Designing a nanobody against a DUF1573 domain

The surface this nanobody covers, on a DUF1573 domain-containing protein from an unclassified Alistipes, is mostly β-strand, with nonpolar side chains lying among charged ones.

Target sequence: MHGSTDTLRFGRLGSGEIAVLRFQLENTSAKPLVILSTQRSCGCISLDHDAQPLAPGQARTLEMTFDSRGEYGWQLKRMDLILSGAQKPLRIFVEADIE

Starting nanobody: QVQLVESGGGLVQAGGSLRLSCAASGRTISNYDVGWFRQAPGKEREIVGAILRLGGSTYYADSVRGRVTISRDYAQNTVYLQMNSLKPEDTAVYYCAAPRQLGNYSRIIPENFAYWGQGTQVTVSS

This is the structural model for those sequences.
Amino acid sequence: MHGSTDTLRFGRLGSGEIAVLRFQLENTSAKPLVILSTQRSCGCISLDHDAQPLAPGQARTLEMTFDSRGEYGWQLKRMDLILSGAQKPLRIFVEADIE
Amino acid sequence: QVQLVESGGGLVQAGGSLRLSCAASGRTISNYDVGWFRQAPGKEREIVGAILRLGGSTYYADSVRGRVTISRDYAQNTVYLQMNSLKPEDTAVYYCAAPRQLGNYSRIIPENFAYWGQGTQVTVSS
Repeated sequence: MHGSTDTLRFGRLGSGEIAVLRFQLENTSAKPLVILSTQRSCGCISLDHDAQPLAPGQARTLEMTFDSRGEYGWQLKRMDLILSGAQKPLRIFVEADIE
Repeated sequence: QVQLVESGGGLVQAGGSLRLSCAASGRTISNYDVGWFRQAPGKEREIVGAILRLGGSTYYADSVRGRVTISRDYAQNTVYLQMNSLKPEDTAVYYCAAPRQLGNYSRIIPENFAYWGQGTQVTVSS
């Protein structure tokens, strides 16, 4: 279990606005956790991460950025985190309603 | 409370460069997202760019992308805006600003920034 952050909701944004949402990634496994890479469904979202291992039971604050330039209406995007020792990526959905 | 003071503005020829400084006191600047904004006469204040507090990621407005760089100096408690290839359209008063250190969500727009410097004038002659 990777915590309760399966959807990050940015709410309403004006078109062209940039927003950031900070959330916790918790290592609930018995092994150190490393974010090896990210894969995203849209260049409009980004997540800055480092390669520092996250010890079992520890959490780290991450930042998800939504760049709404060129977007309108309801948006659902996907960010996959490729994690050390995991066969499936951790999938994070990103939701916003762009006016 | 953090207090911010901009410096480094002045008159420069088109194509020239300037480095603006945003010196912070009262609090450590690296604990804040810091935005650079500008306001030309008769126009609304607009974002130039920002540097985020946790990873130091930067964002730049399309009008300045490729010509500006934002950086931090922890020892000097200062954020810099390096501007290159300046154009007359870049003439404005430049401000650095920081939001309150509350919550985990922020829209990077002037209305969400609480602490503002007094501004420094940049004038680019043709």

Every structure and effect here is computed by a model, and none is measured. Numbering runs sequentially along each chain, with no antibody scheme. Each design edits the template, the best nanobody up to that point. Target residues are marked as such; all others are the nanobody's.

Q: S57 in CDR2 grazes target D48, and I108 in CDR3 rests on target I18, their backbones hydrogen-bonded. Would S57N with I108L disrupt binding?

A: Yes, predicted binding weakens. N57 leans on target D48 and L108 also reaches target V20, but framework Y60 loses its hydrogen bond to target R69. That loss may outweigh the added packing.

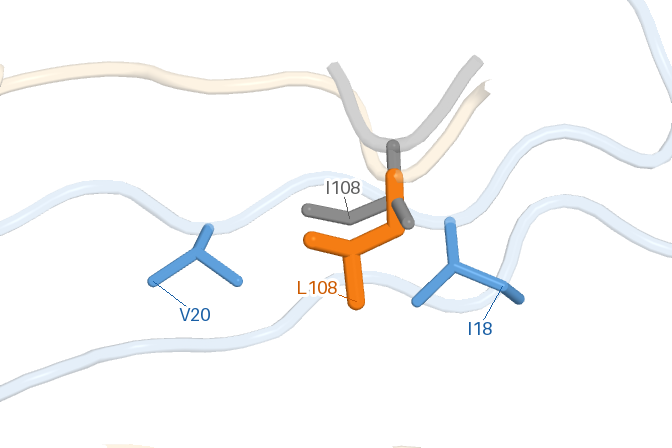
I108L beside target I18 and V20, with the old side chain gray, the new one orange and the target blue. Throughout, dashed lines are the polar contacts of just the one model drawn; the discussion ignores those that don't recur across predictions.

Q: In CDR3, Y105 touches target F10, A19 and L21 and hydrogen-bonds to that F10's backbone, while S106 pairs backbones with target V20. Is binding enhanced by Y105I with S106V?

A: Yes, it is predicted to be, and this becomes the template. I105 keeps target F10 and L21 without the hydrogen bond, and V106 keeps the pairing. Both are β-branched, which may steady an extended segment lying along a target strand.

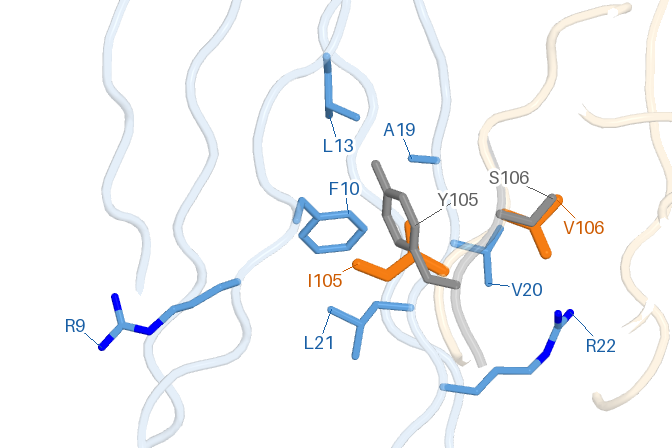
Y105I and S106V with target F10, A19, V20 and L21.

Q: L54 in CDR2 lies against target T61 and E63, its backbone hydrogen-bonded to the latter. What does L54E do to binding strength?

A: Predicted strength falls sharply. E54 keeps those contacts but brings a negative charge close to target E63, so repulsion is the likely cause.

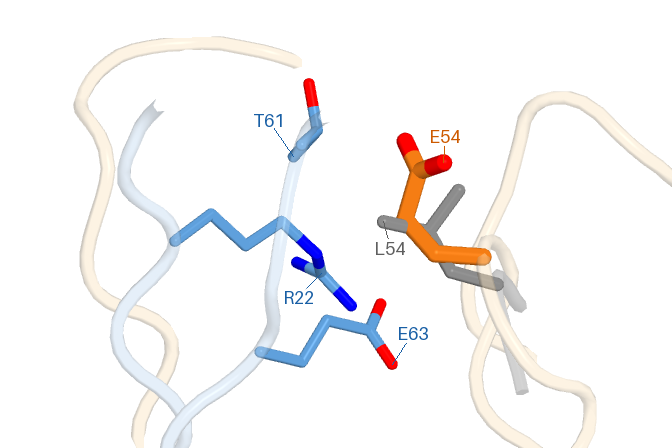
L54E with target R22, T61 and E63.

Q: R53 in CDR2 presses against target R22 despite their like charges, and N104 in CDR3 hydrogen-bonds to that residue's backbone. Might R53G with N104S make a weaker binder?

A: Yes, a much weaker one, by prediction. G53 hardly reaches the target, S104 keeps only the backbone pairing, and I105 leaves target F10. Lost side-chain contact and a floppier CDR2 may outweigh the relief from repulsion.

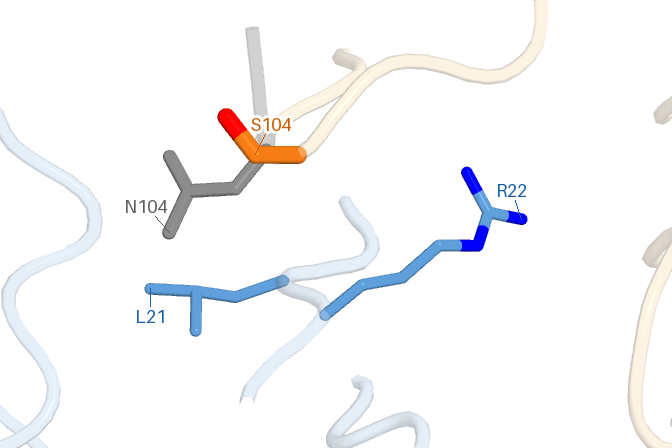
N104S with target L21 and R22.

Q: G55 in CDR2 brushes target D48 and E63, and V106 pairs with target V20. Does G55N with V106M bind more or less avidly than the template?

A: About equally, in the model, so the template stays. N55 bonds to the backbone of target D48 while L54 loses its bond to target E63, perhaps an even trade. M106 keeps the pairing, which needs only its backbone.

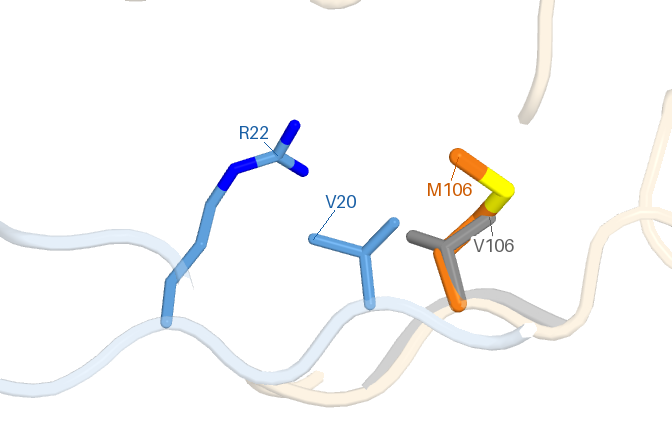
V106M with target V20 and R22.

Q: D33 in CDR1 forms a salt bridge with target R22 but sits near target E63, and I108 still rests on target I18. True or false: D33I with I108L binds about as well as the template?

A: False; predicted binding improves, and this becomes the template. I33 settles against target V20 and E63, L108 keeps the old contacts, and R53 gains a salt bridge to target E63. Removing the acid plausibly makes that glutamate easier to approach, though neither edit is tested alone.

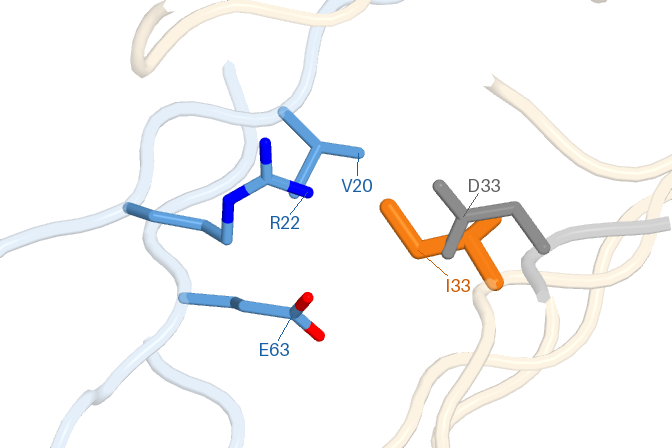
D33I with target V20, R22 and E63.

Q: The backbone of G55 now bonds to target D48, and N104 both pairs with and leans on target R22. Would G55N with N104L disrupt binding?

A: Yes, modelled binding declines. Both backbone bonds survive, but L104 no longer leans on target R22, and L54 leaves target D50 and R60. The lost packing may count for more than new bonds from R100 and Q101 to target R22.

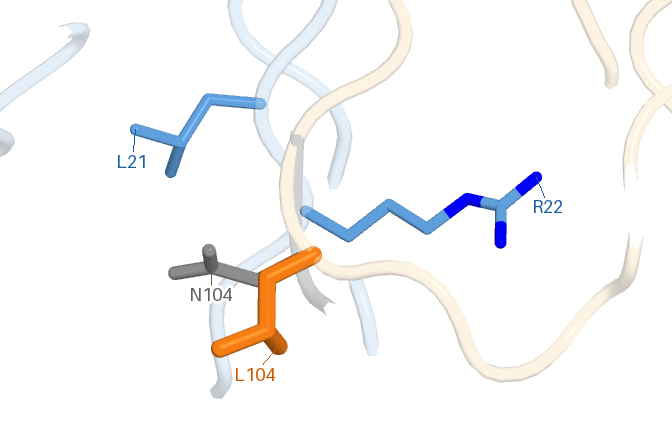
N104L with target L21 and R22.

Q: L52 in CDR2 touches target V20 and D48, and R53 holds its salt bridge with target E63. Is binding enhanced by L52P with R53K?

A: No, it is predicted to be greatly diminished. P52 loses target V20, and K53 makes hydrogen bonds to target D48, T61 and E63 but no salt bridge. Proline may distort the loop, or lysine may be a poor substitute here.

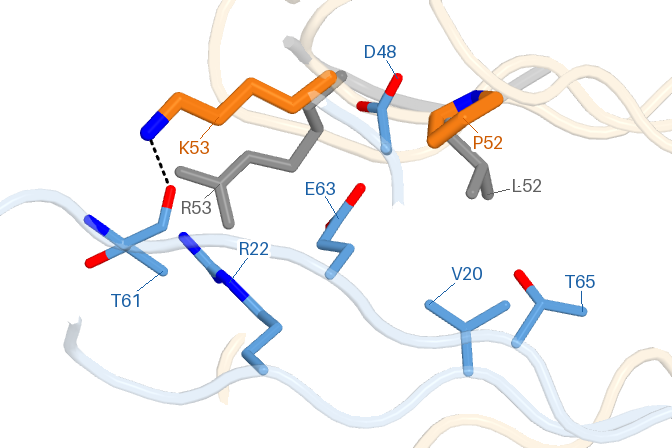
L52P and R53K with target V20, D48, T61 and E63.

Q: G56 in CDR2 bonds through its backbone to target D48, as V106 does to target V20. What is the impact of G56N with V106Y?

A: Computed binding strength decreases. N56 keeps its bond, and Y106 adds contact with target V20 and R22 and a hydrogen bond to target E63. Yet L52 loses target V20 and R53 loses its backbone bond to target E63, suggesting that the ring crowds its neighbours.

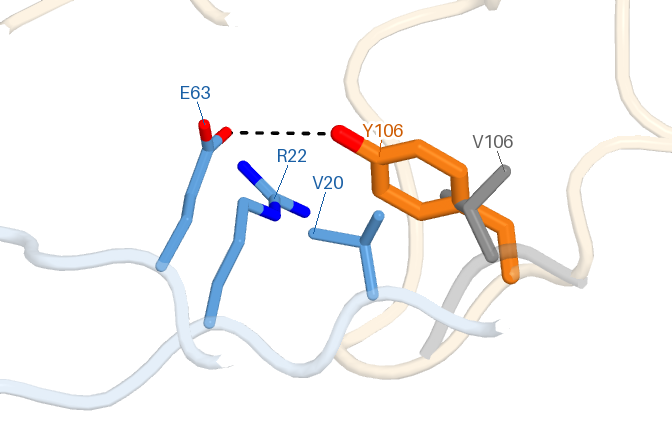
V106Y with target V20, R22 and E63.

Q: S57 now sits against target D48, hydrogen-bonding through both side chain and backbone. Does S57N alone make a weaker binder?

A: Not weaker, just about equivalent in the prediction, so the template stays. N57 gives up the side-chain bond to target D48 for bonds to target S46 and the backbone of target L47. Either small polar residue seems to find partners here.

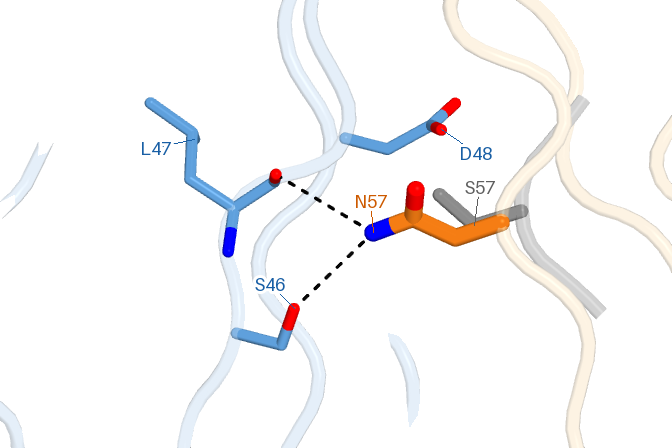
S57N with target S46, L47 and D48.

Q: Y59 in CDR2 hydrogen-bonds to target S46 and T65, and I105 lies against target F10 and L21. Does Y59M with I105H bind more or less avidly?

A: Far less avidly, the model predicts. M59 touches target I18 but lacks the tyrosine's hydrogen bonds. H105 keeps both neighbours and bonds to the backbone of target F10, yet puts a polar ring in a greasy spot. Either edit could be responsible.

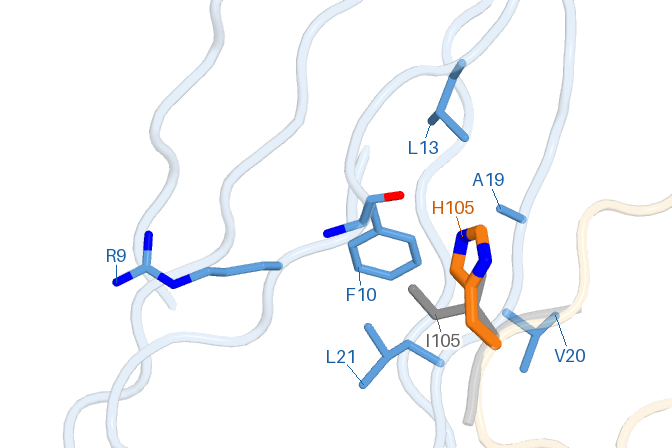
I105H with target F10, L21 and nearby residues.

Q: R53 forms a salt bridge with target E63, and S57 hydrogen-bonds to target D48. True or false: R53I with S57A binds about as well as the template?

A: False; predicted binding is far worse. The model cannot place this nanobody reliably, so its contacts are unknown. Presumably the nonpolar replacements leave the two target acids short of partners.

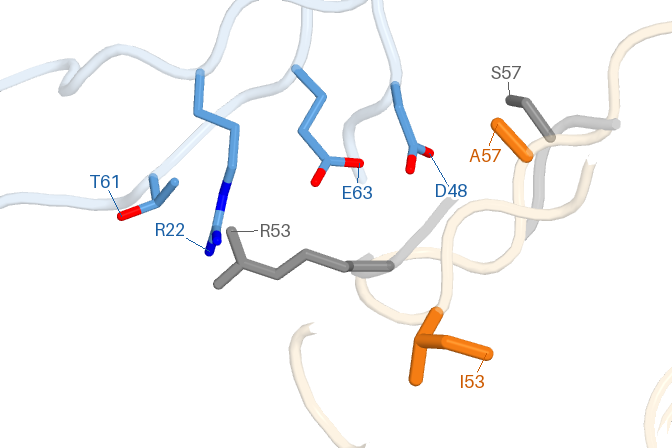
R53I and S57A with target R22, D48, T61 and E63.

Q: R107 in CDR3 lies along target L13 and forms a salt bridge with target E17. Would R107K disrupt binding?

A: No, predicted binding looks undisturbed, and the template stays. K107 preserves both contacts and adds a bond to the backbone of target R12. A long, positive side chain appears to be enough.

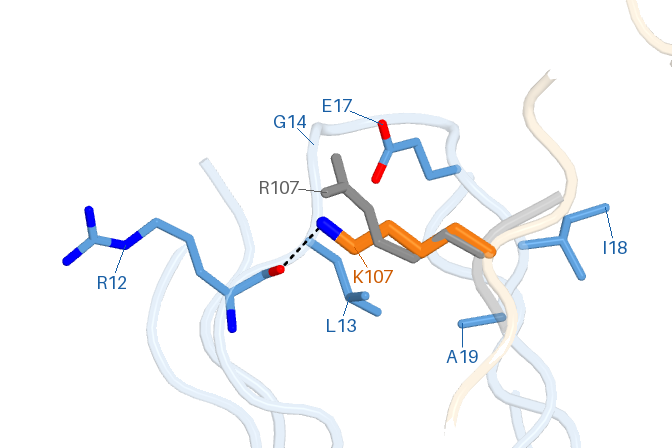
R107K with target R12, L13 and E17.

Q: L52 touches target V20 and D48, while L102 in CDR3 has no consistent target partner. Is binding enhanced by L52Y with L102V?

A: No, it drops steeply in the prediction, and no trustworthy arrangement of the complex emerges. Tyrosine may be too large for the leucine's space, but the valine's part cannot be separated.

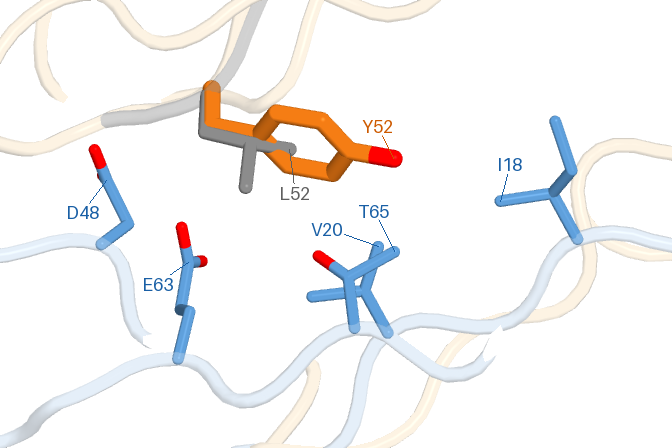
L52Y, laid onto the earlier design's pose, with target V20, D48 and E63.

Q: L108 pairs backbones with target I18 and rests on its side chain. What does L108K do to binding strength?

A: Expected strength decreases greatly, and the model finds no dependable placement. This single edit probably fails because it forces a charge against a nonpolar surface.

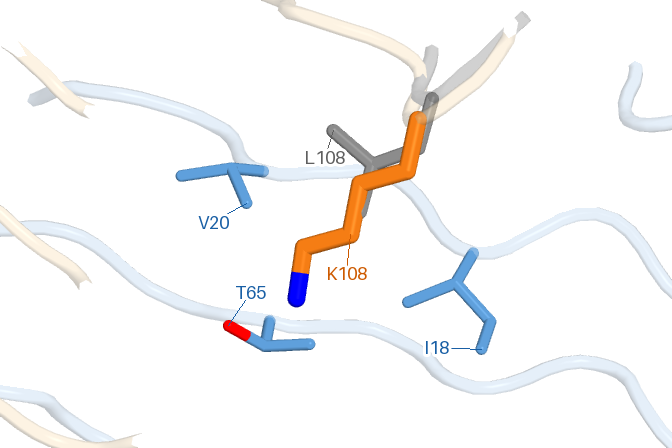
L108K with target I18, V20 and T65.

Q: R107 touches target L13 and E17, and L108 covers target I18. Might R107S with L108E make a weaker binder?

A: Yes, far weaker by prediction, with the docking too uncertain to read. Serine cannot form the salt bridge, and glutamate again places a charge by target I18; both probably hurt.

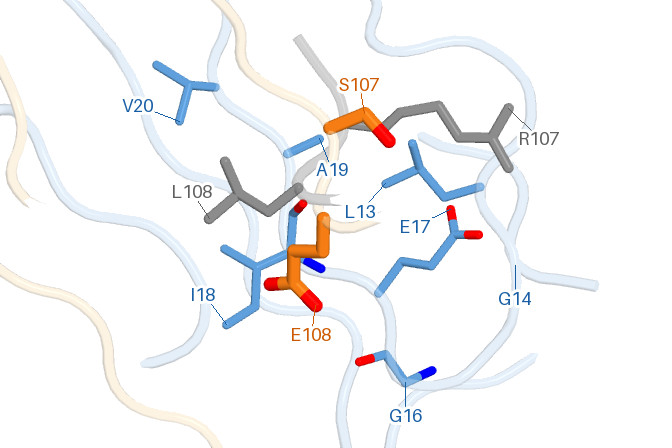
R107S and L108E, laid onto the earlier design's pose, with target L13, E17 and I18.

Q: L102 makes no lasting contact with the target. Does L102T bind more or less avidly than the template?

A: More avidly, as modelled, and it becomes the template. The backbones of R100, Q101 and T102 all gain hydrogen bonds to target R22, and R53 is no longer close to that like charge. Threonine may help the loop curl around the target arginine.

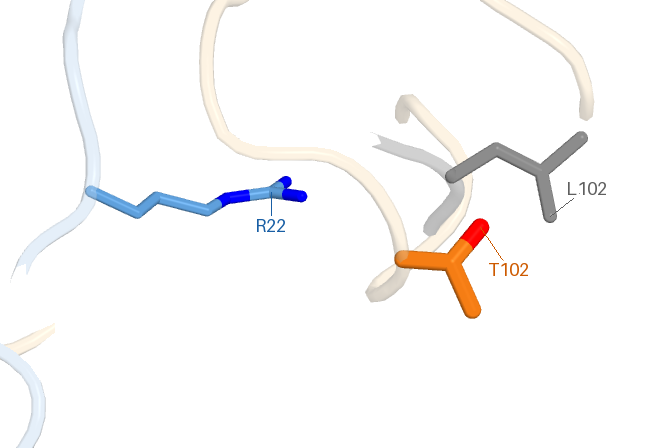
L102T with target R22.

The best design overall carries D33I, L102T, Y105I, S106V and I108L. It is predicted to bind far better than the starting nanobody, with a confidently modelled interface.

Final nanobody: QVQLVESGGGLVQAGGSLRLSCAASGRTISNYIVGWFRQAPGKEREIVGAILRLGGSTYYADSVRGRVTISRDYAQNTVYLQMNSLKPEDTAVYYCAAPRQTGNIVRLIPENFAYWGQGTQVTVSS

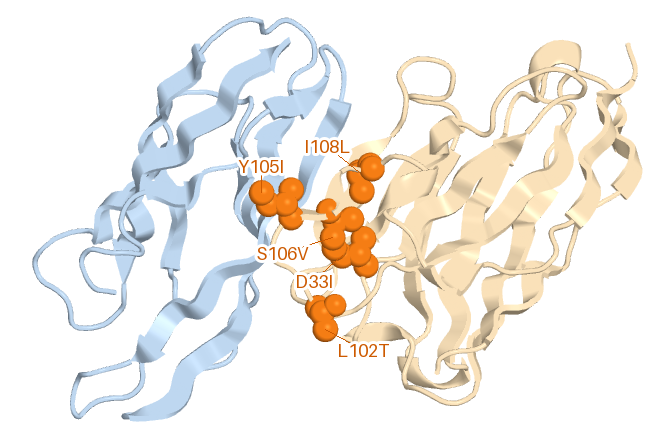
The final complex, target pale blue and nanobody pale orange, with side chains that differ from the start as orange spheres.

What does this target want? The predictions favor a CDR3 that pairs along the target strand, with positions 104, 106 and 108 meeting the backbones of target R22, V20 and I18. They favor aliphatic side chains at 105 and 108, valine at 106, a long positive side chain at 107 for target E17, and threonine at 102, where the loop's backbone holds target R22.

In the other loops they favor nonpolar residues at 33, 52 and 54, arginine at 53 for target E63, a small polar residue at 57 near target D48, and tyrosine at 59, though much of this rests on paired edits. Framework Y60 and D62 hold target R69.

The clearest things to avoid are an acid at 54 and a charge at 108. Replacing R53 or putting tyrosine at 52 or 106 also accompanies weaker predicted binding, and new contacts may not pay if they displace existing ones.